Q: A tryptophan on the first helix of the target lies beside an exposed strand edge and a trailing tail. The protein is TsaE, a tRNA threonylcarbamoyladenosine biosynthesis protein from unclassified Armatimonadota, and the binder is an 83-residue minibinder.

Target: MFLPDEAATLAAGAWLAAVLLPGDVVELHGPLGAGKTTLVRGILRARGWAGAVRSPSFNLLSVYDFELPVAHLDLYRLESPEGIGLEDLLHTHIILIEWPKGLDELVDEESRWRVEIVPVEPEGRELIVTPPQGRTIPALT

Starting binder: QKKLNPEQLEKAILKVLKILQRLLKFINMEVVGPREIEHTDDGEAIARQVLEDEDGDKWELEVRGEFNEDGERIKLRIRFSKQ

Predicted complex (target, then binder):
């Protein structure tokens, strides 16, 4: 059902789900297979999503219409996020972006999370989480 | 504008560690042994906890926090690695 080396990634996702705000953009960095989509799954499950979660790489975008909606984007195949309607989602959605690029002119640093996920030897994961500029994380108060 | 002090940094990372431990227990990871706390010469705070999976394998959860260059944000490193 679930692999132990993904456990902390799923737990980190659930933790992030509790501290993310409308309009937050989460950049998901890391090599292929590092756990970016696993982190998204943790976030979405914590918000009540029971369905499958896959990277939207061929569809570019998946939208989850919760009371606080979430958008999941994969920019791997694009040169920029222009033309996919990202601007329509800013300020109202939590936006989770795999393979982030071209965001500096679109996303304010006060809403921008950076998460890097890397595998560790012999088995495990390391996540590096940088919160938005000026953000006090509620779990830390 | 001034930053969190070392005691506040320790409290912050311990809160994150405890939340992660709690969530990991819901997915069958059990806490074993004592929690360890460390402060580095570089001003980081580190909390560590060993957990055990269903197969009896041991894993270490490490939460490390440091102030960003702006002195206002806490950058977190969460490491979960098989022993």
């Amino acid at each position: 059902m679930f692999l132990p080396d993904e456990a902390a990634t799923l737990a980190a996702g659930a933790w992030l789900a509790a501290v993310l705000l409308p309009g937050d953009v989460v950049e998901l960095h890391g090599p292929l297979g590092a756990g970016k989509t696993t982190l998204v799954r943790g976030i979405l499950r914590a918000r009540g999503w029971a369905g499958a979660v896959r990277s939207p790489s061929f569809n570019l975008l998946s939208v989850y219409d919760f009371e606080l909606p979430v958008a999941h984007l994969d920019l791997y195949r694009l040169e920029s996020p222009e033309g996919i309607g990202l601007e329509d989602l800013l300020h109202t959605h939590i936006i989770l972006i795999e393979w982030p690029k071209g965001l500096d002119e679109l996303v304010d640093e006060e809403s921008r999370w950076r998460v890097e996920i890397v595998p560790v030897e012999p088995e495990g994961r390391e996540l590096i989480v940088t919160p938005p500029q000026g953000r006090t994380i509620p779990a830390l108060t | 504008q001034k930053k969190l002090n070392p005691e506040q940094l320790e409290k912050a990372i311990l809160k994150v560690l405890k939340i992660l431990q709690r969530l990991l227990k819901f997915i069958n990871m059990e806490v074993v042994g004592p929690r360890e706390i460390e402060h580095t010469d570089d001003g980081e705070a580190i909390a560590r906890q060993v957990l055990e999976d269903e197969d009896g394998d041991k894993w270490e959860l490490e939460v490390r926090g440091e102030f960003n260059e702006d002195g206002e944000r806490i950058k977190l490193r969460i490491r979960f690695s098989k022993q």

How do they meet?

A: Every structure and binding effect here is computed, not measured. The binder's first helix lies against the target helix bearing that tryptophan, W15, while its fourth strand pairs with target R125 to V129. Substitutions are always in the binder, and each mutant is compared with the current lead.

Q: Binder I19 touches target W15, R77 touches target I128, and K82 forms a salt bridge with target E123. With I19L, R77A and K82F, would binding suffer?

A: Yes, predicted binding suffers badly, and no reliable pose emerges. Losing two positive charges beside an acidic strand may matter, but the substitutions cannot be separated.

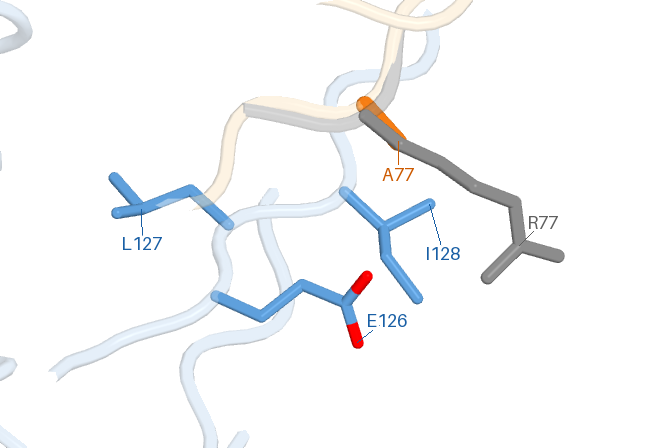
R77A overlaid on the earlier pose near target E126 and I128, with the old side chain gray, the new orange and target residues blue. In every panel, a dashed line is a polar contact in that particular model; the text follows the consensus of the predictions, so the two can differ.

Q: Are V16T, at a helix contact with target W15, and R77N, over target I128, harmful or helpful?

A: Very harmful, the predictions suggest, again without a dependable pose. Threonine brings polarity to a greasy contact, and asparagine lacks arginine's reach and charge; either could be responsible.

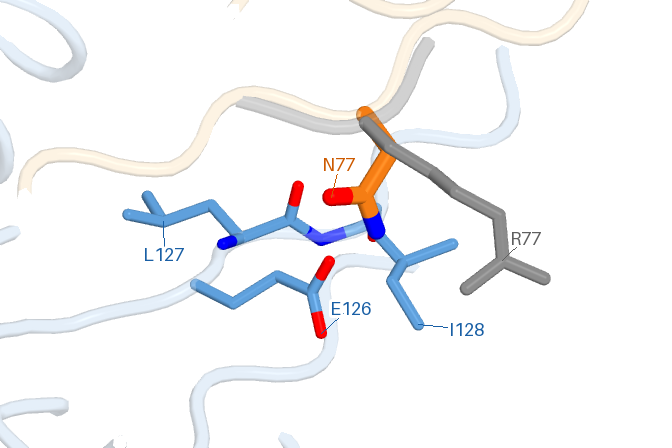
R77N overlaid on the earlier pose near target E126 to I128.

Q: I19V shortens a side chain touching target W15, and E72D alters a loop residue with no lasting contact. Is this mutant predicted to strengthen or weaken binding?

A: To strengthen it, so it becomes the current lead. V19 touches target W15 and L140, while D72 hydrogen-bonds to target Q133 and pairs backbones with G134. Binder R73 also gains a salt bridge to target E109. The shorter side chains may seat the tail better.

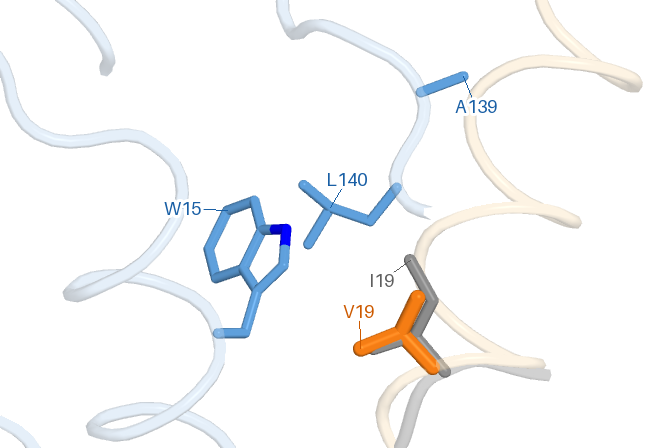
I19V beside target W15, A139 and L140.

Q: R73 has that bridge and hydrogen bonds to the target backbone at R112 and P131. Loop residue N28 has no regular partner, and S81 grazes target V120. How do N28V, R73L and S81E alter recognition?

A: Predicted recognition is about unchanged, so the lead stays. L73 nestles against target P131, I137 and L140, E81 touches V120, and V28 stays uninvolved. Hydrophobic contact perhaps offsets the lost polar bonds.

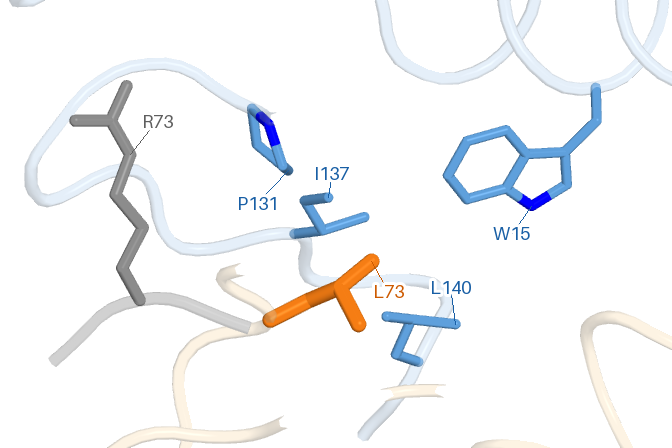
R73L with target P131, I137 and L140, the old binder overlaid on the new pose.

Q: Binder K15, on the helix, touches target A139, and K75, on the strand, touches target I128. What's the verdict on K15N with K75Q?

A: Favourable: predicted binding improves, and both are carried forward. N15 adds a hydrogen bond to the backbone of target L140, and Q75 adds one to T130. Binder R22 also reaches the backbone of target T141. Neutral amides plausibly suit these polar groups.

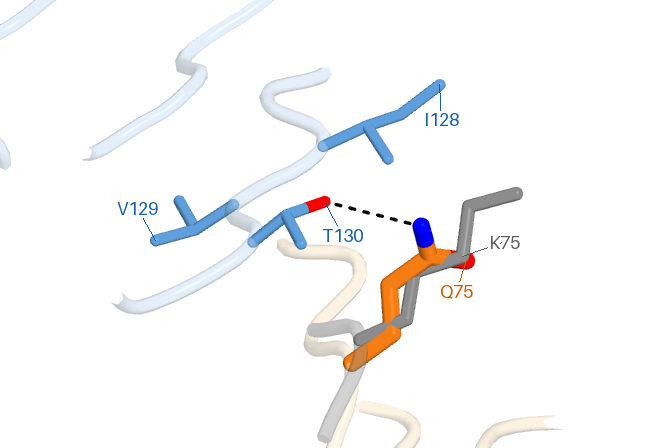
K75Q beside target I128, V129 and T130.

Q: R77 now forms a salt bridge with target E126, I78 touches target W15, and N28 remains free. Would binding suffer with N28L, R77A and I78Q?

A: Yes, severely in the prediction, with no trustworthy pose. Alanine cannot make the bridge, and glutamine puts a polar group near the tryptophan, so both are suspects.

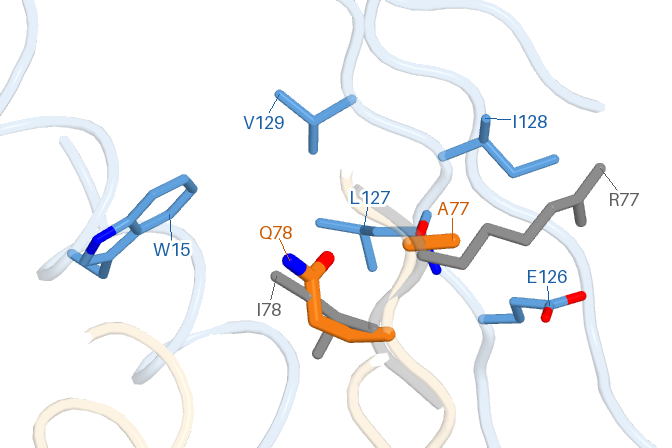
I78Q and R77A overlaid on the earlier pose near target W15 and E126 to V129.

Q: Strand residues L76 and I78 touch target W15, and F80 covers target P4, D5 and A8. Are L76W, I78Y and F80Y harmful or helpful?

A: Strongly harmful, by prediction. The backbone pairing survives, but W76 and Y78 both miss target W15, and Y80 loses P4. The space beside the target helix is probably too tight for this much bulk.

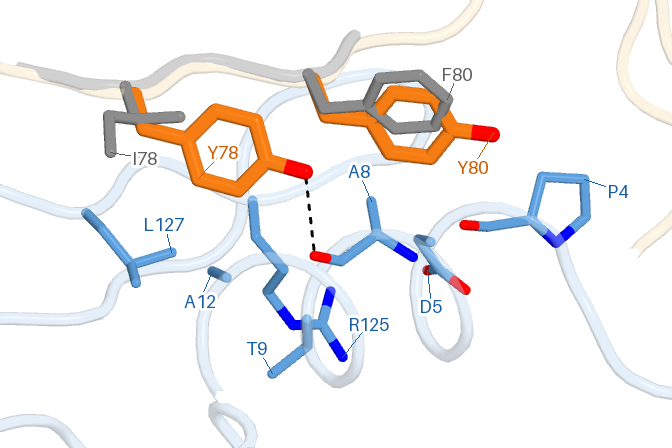
F80Y and I78Y near target P4, D5, A8 and L127.

Q: R22 and R73 hydrogen-bond to the target backbone at T141 and P131 respectively, and I78 touches target W15. Should R22Q, R73Y and I78V strengthen or weaken binding?

A: They are predicted to weaken it. Q22 loses the tail, Y73 rests on target P131 and I137 without the hydrogen bond, and V78 falls short of W15. Several lost contacts probably add up.

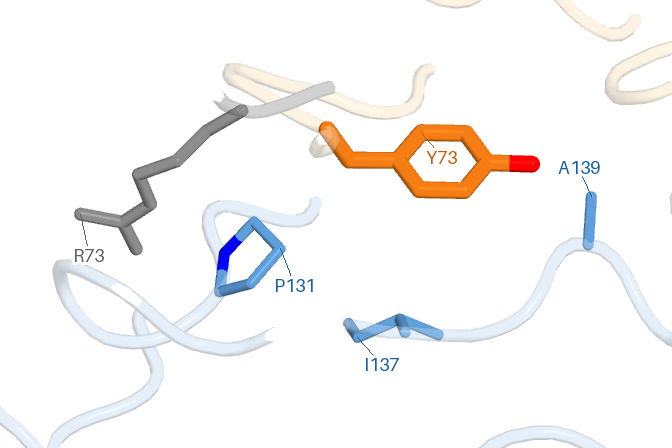
R73Y with target P131, I137 and A139, the old binder overlaid on the new pose.

Q: Binder N15 lies against target A139 and L140, and V16 against target W15. How do N15D and V16M alter recognition?

A: Predicted recognition worsens. D15 keeps the hydrogen bond to target L140 but loses the close packing, while M16 still touches W15. Binder R22 and L24 lose contacts too, so the added charge or bulk may unsettle the helix.

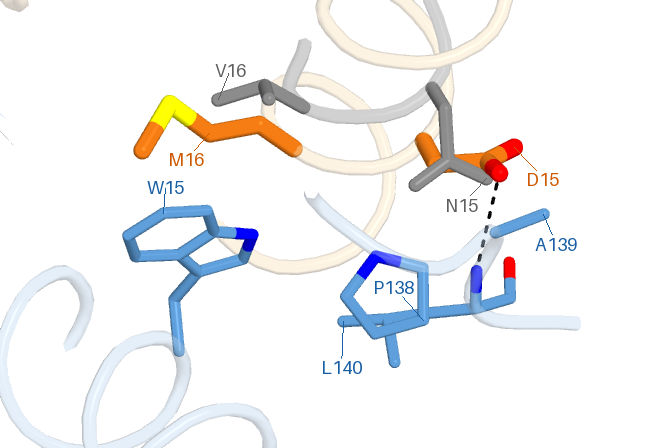
N15D and V16M near target W15, A139 and L140.

Q: Helix residue I27 touches target A7, loop residue E54 has no stable partner, and I74 brushes target P131 and I137. What's the verdict on I27F, E54K and I74M?

A: Favourable, with stronger predicted binding, making this the current lead. F27 spans target F2, A7 and L10, K54 meets M1, and M74 settles on P131. The ring seems to fill a hydrophobic patch, though the credit cannot be divided. Binder Q75's hydrogen bond to target T130 disappears, suggesting it is dispensable.

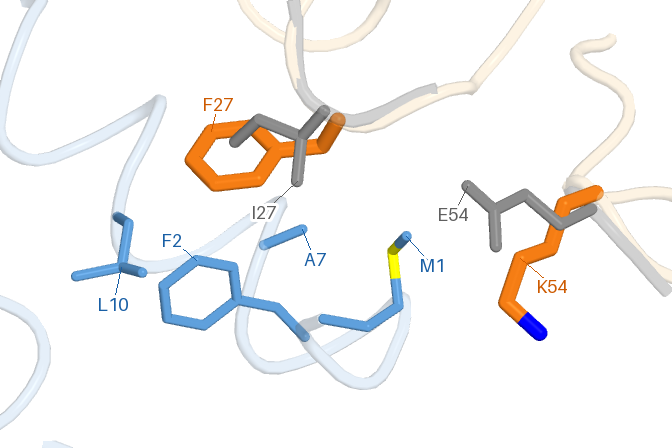
I27F and E54K with target M1, F2, A7 and L10.

Q: R79 touches target V120 and forms a salt bridge with E126, while neighbouring S81 only skims the target. Would binding suffer with R79I and S81N?

A: No, it is expected to hold steady, and the lead is retained. I79 touches target E126 without the bridge, while N81 meets V120 and hydrogen-bonds to the E121 backbone, possibly compensating.

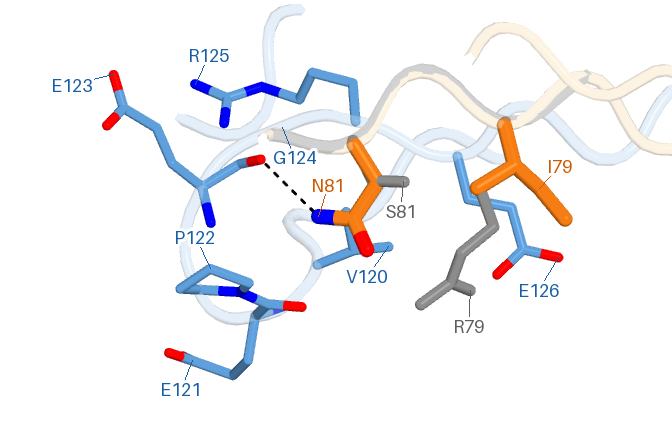
S81N and R79I along target V120 to E126.

Q: F27 covers its patch, loop residue M29 touches target P4, and K82 bridges to target E123. Are F27W, M29V and K82H harmful or helpful?

A: Neither, according to the prediction, so none is kept. W27 additionally reaches target A11, V29 hardly meets P4, and H82 keeps the backbone pairing without the salt bridge. Gains and losses may cancel.

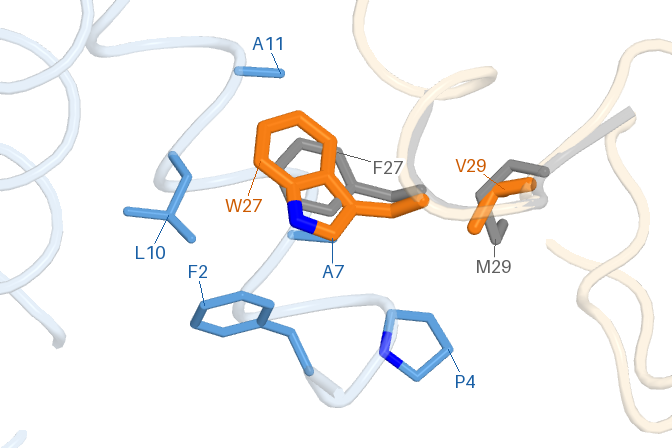
F27W and M29V near target F2, P4, A7, L10 and A11.

Q: Binder Q1 touches target G134, D72 hydrogen-bonds to target Q133 and G134, and Q75 lies on target I128. Are Q1K, D72P and Q75W predicted to strengthen or weaken binding?

A: To weaken it. K1 loses contact, P72 makes neither hydrogen bond, and W75 leaves target I128 to graze V129 through P131. Proline lacks both a backbone NH and a polar side chain, which likely contributes.

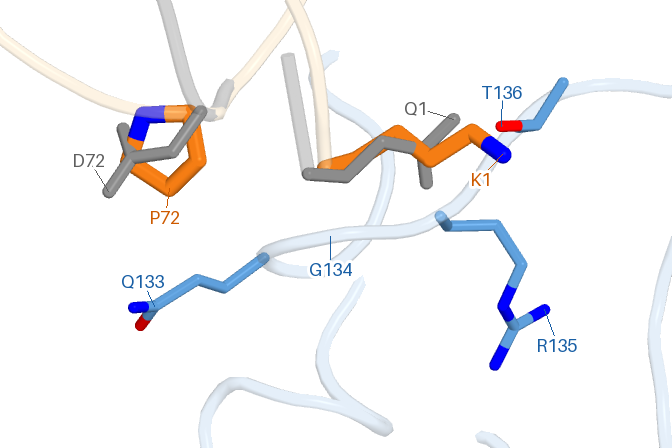
D72P and Q1K near target Q133 to T136.

Q: M74 rests on target P131, and F80 on target P4, D5 and A8. How do M74F and F80K alter recognition?

A: Predicted recognition worsens sharply, and the pose shifts. K80 abandons the target helix for E123, F74 pairs with target V129, and binder L76 with target L127. The strand slips by two residues, plausibly because lysine cannot replace the aromatic anchor, though M74F may contribute.

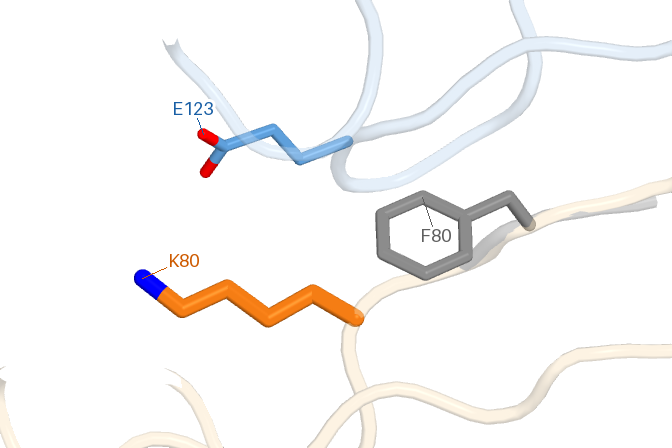
F80K with target E123, the old binder overlaid on the new pose.

Q: R73 bonds to target E109, R112 and P131, and I78 touches target W15. What's the verdict on R73L with I78E?

A: Unfavourable, with weaker predicted binding. L73 touches only target P131, and E78 keeps its backbone pairing but loses W15. R73L was tolerated earlier in different company, so a charge in this hydrophobic spot is the likelier cause.

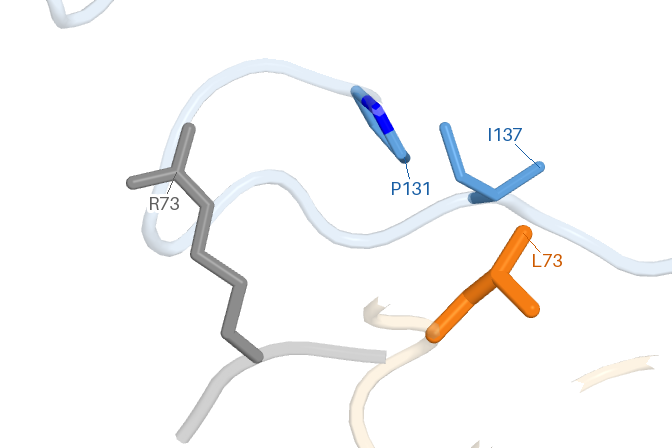
R73L with target P131 and I137, the old binder overlaid on the new pose.

Q: R77 and R79 both form salt bridges with target E126. Would binding suffer with R77M and R79A?

A: Yes, greatly by prediction, leaving no credible pose. Neither bridge can form. Position 79 lost its arginine earlier without harm, whereas every mutant replacing R77 loses its pose. That implicates R77, although it never changes alone.

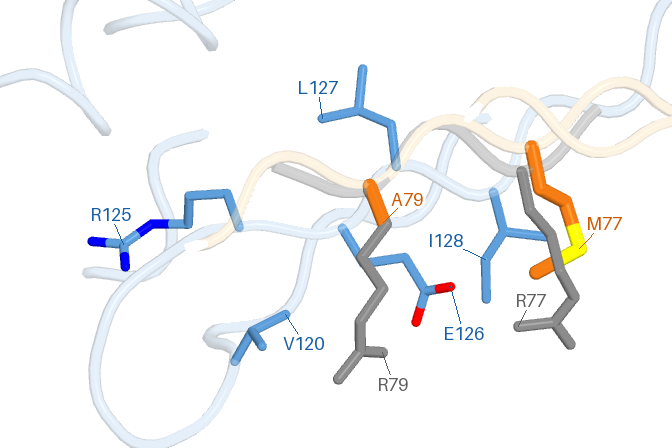
R77M and R79A overlaid on the earlier pose near target V120, E126 and I128.

Q: Which design comes out best?

A: The one carrying K15N, I19V, I27F, E54K, E72D, I74M and K75Q. Its interface is confidently modelled, and its predicted binding is far better than the starting binder's.

Final binder: QKKLNPEQLEKAILNVLKVLQRLLKFFNMEVVGPREIEHTDDGEAIARQVLEDKDGDKWELEVRGEFNEDGDRMQLRIRFSKQ

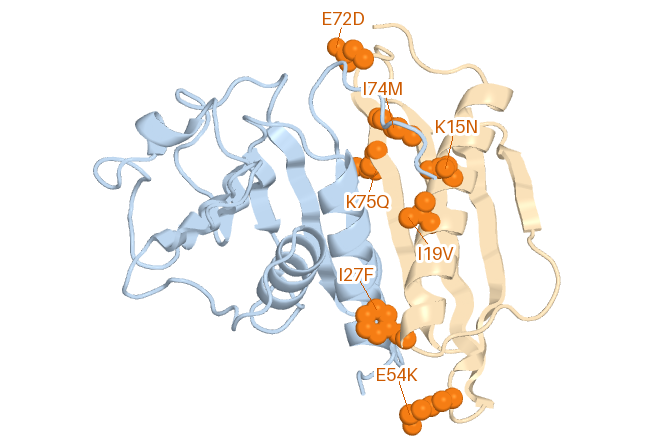
The final complex, with the target pale blue, the binder pale orange and side chains that differ from the start as orange spheres.

Q: What does this target want from a binder?

A: The predictions favour a paired strand with moderately sized hydrophobic residues, L76 and I78, against target W15, F80 over target A8, and R77 reaching target E126. On the binder helix they favour V16 against the tryptophan, leucines at 20, 23 and 24 over the target's alanines, and an aromatic at 27. Binder N15, R22, D72 and R73 supply hydrogen bonds to the target's tail, while positions 73, 79, 81 and 82 seem more forgiving.

With the caveat that substitutions always come in groups, the predictions argue against replacing R77, crowding 76, 78 and 80 with larger rings, putting polar or charged side chains at 78 or 80, and placing proline at 72.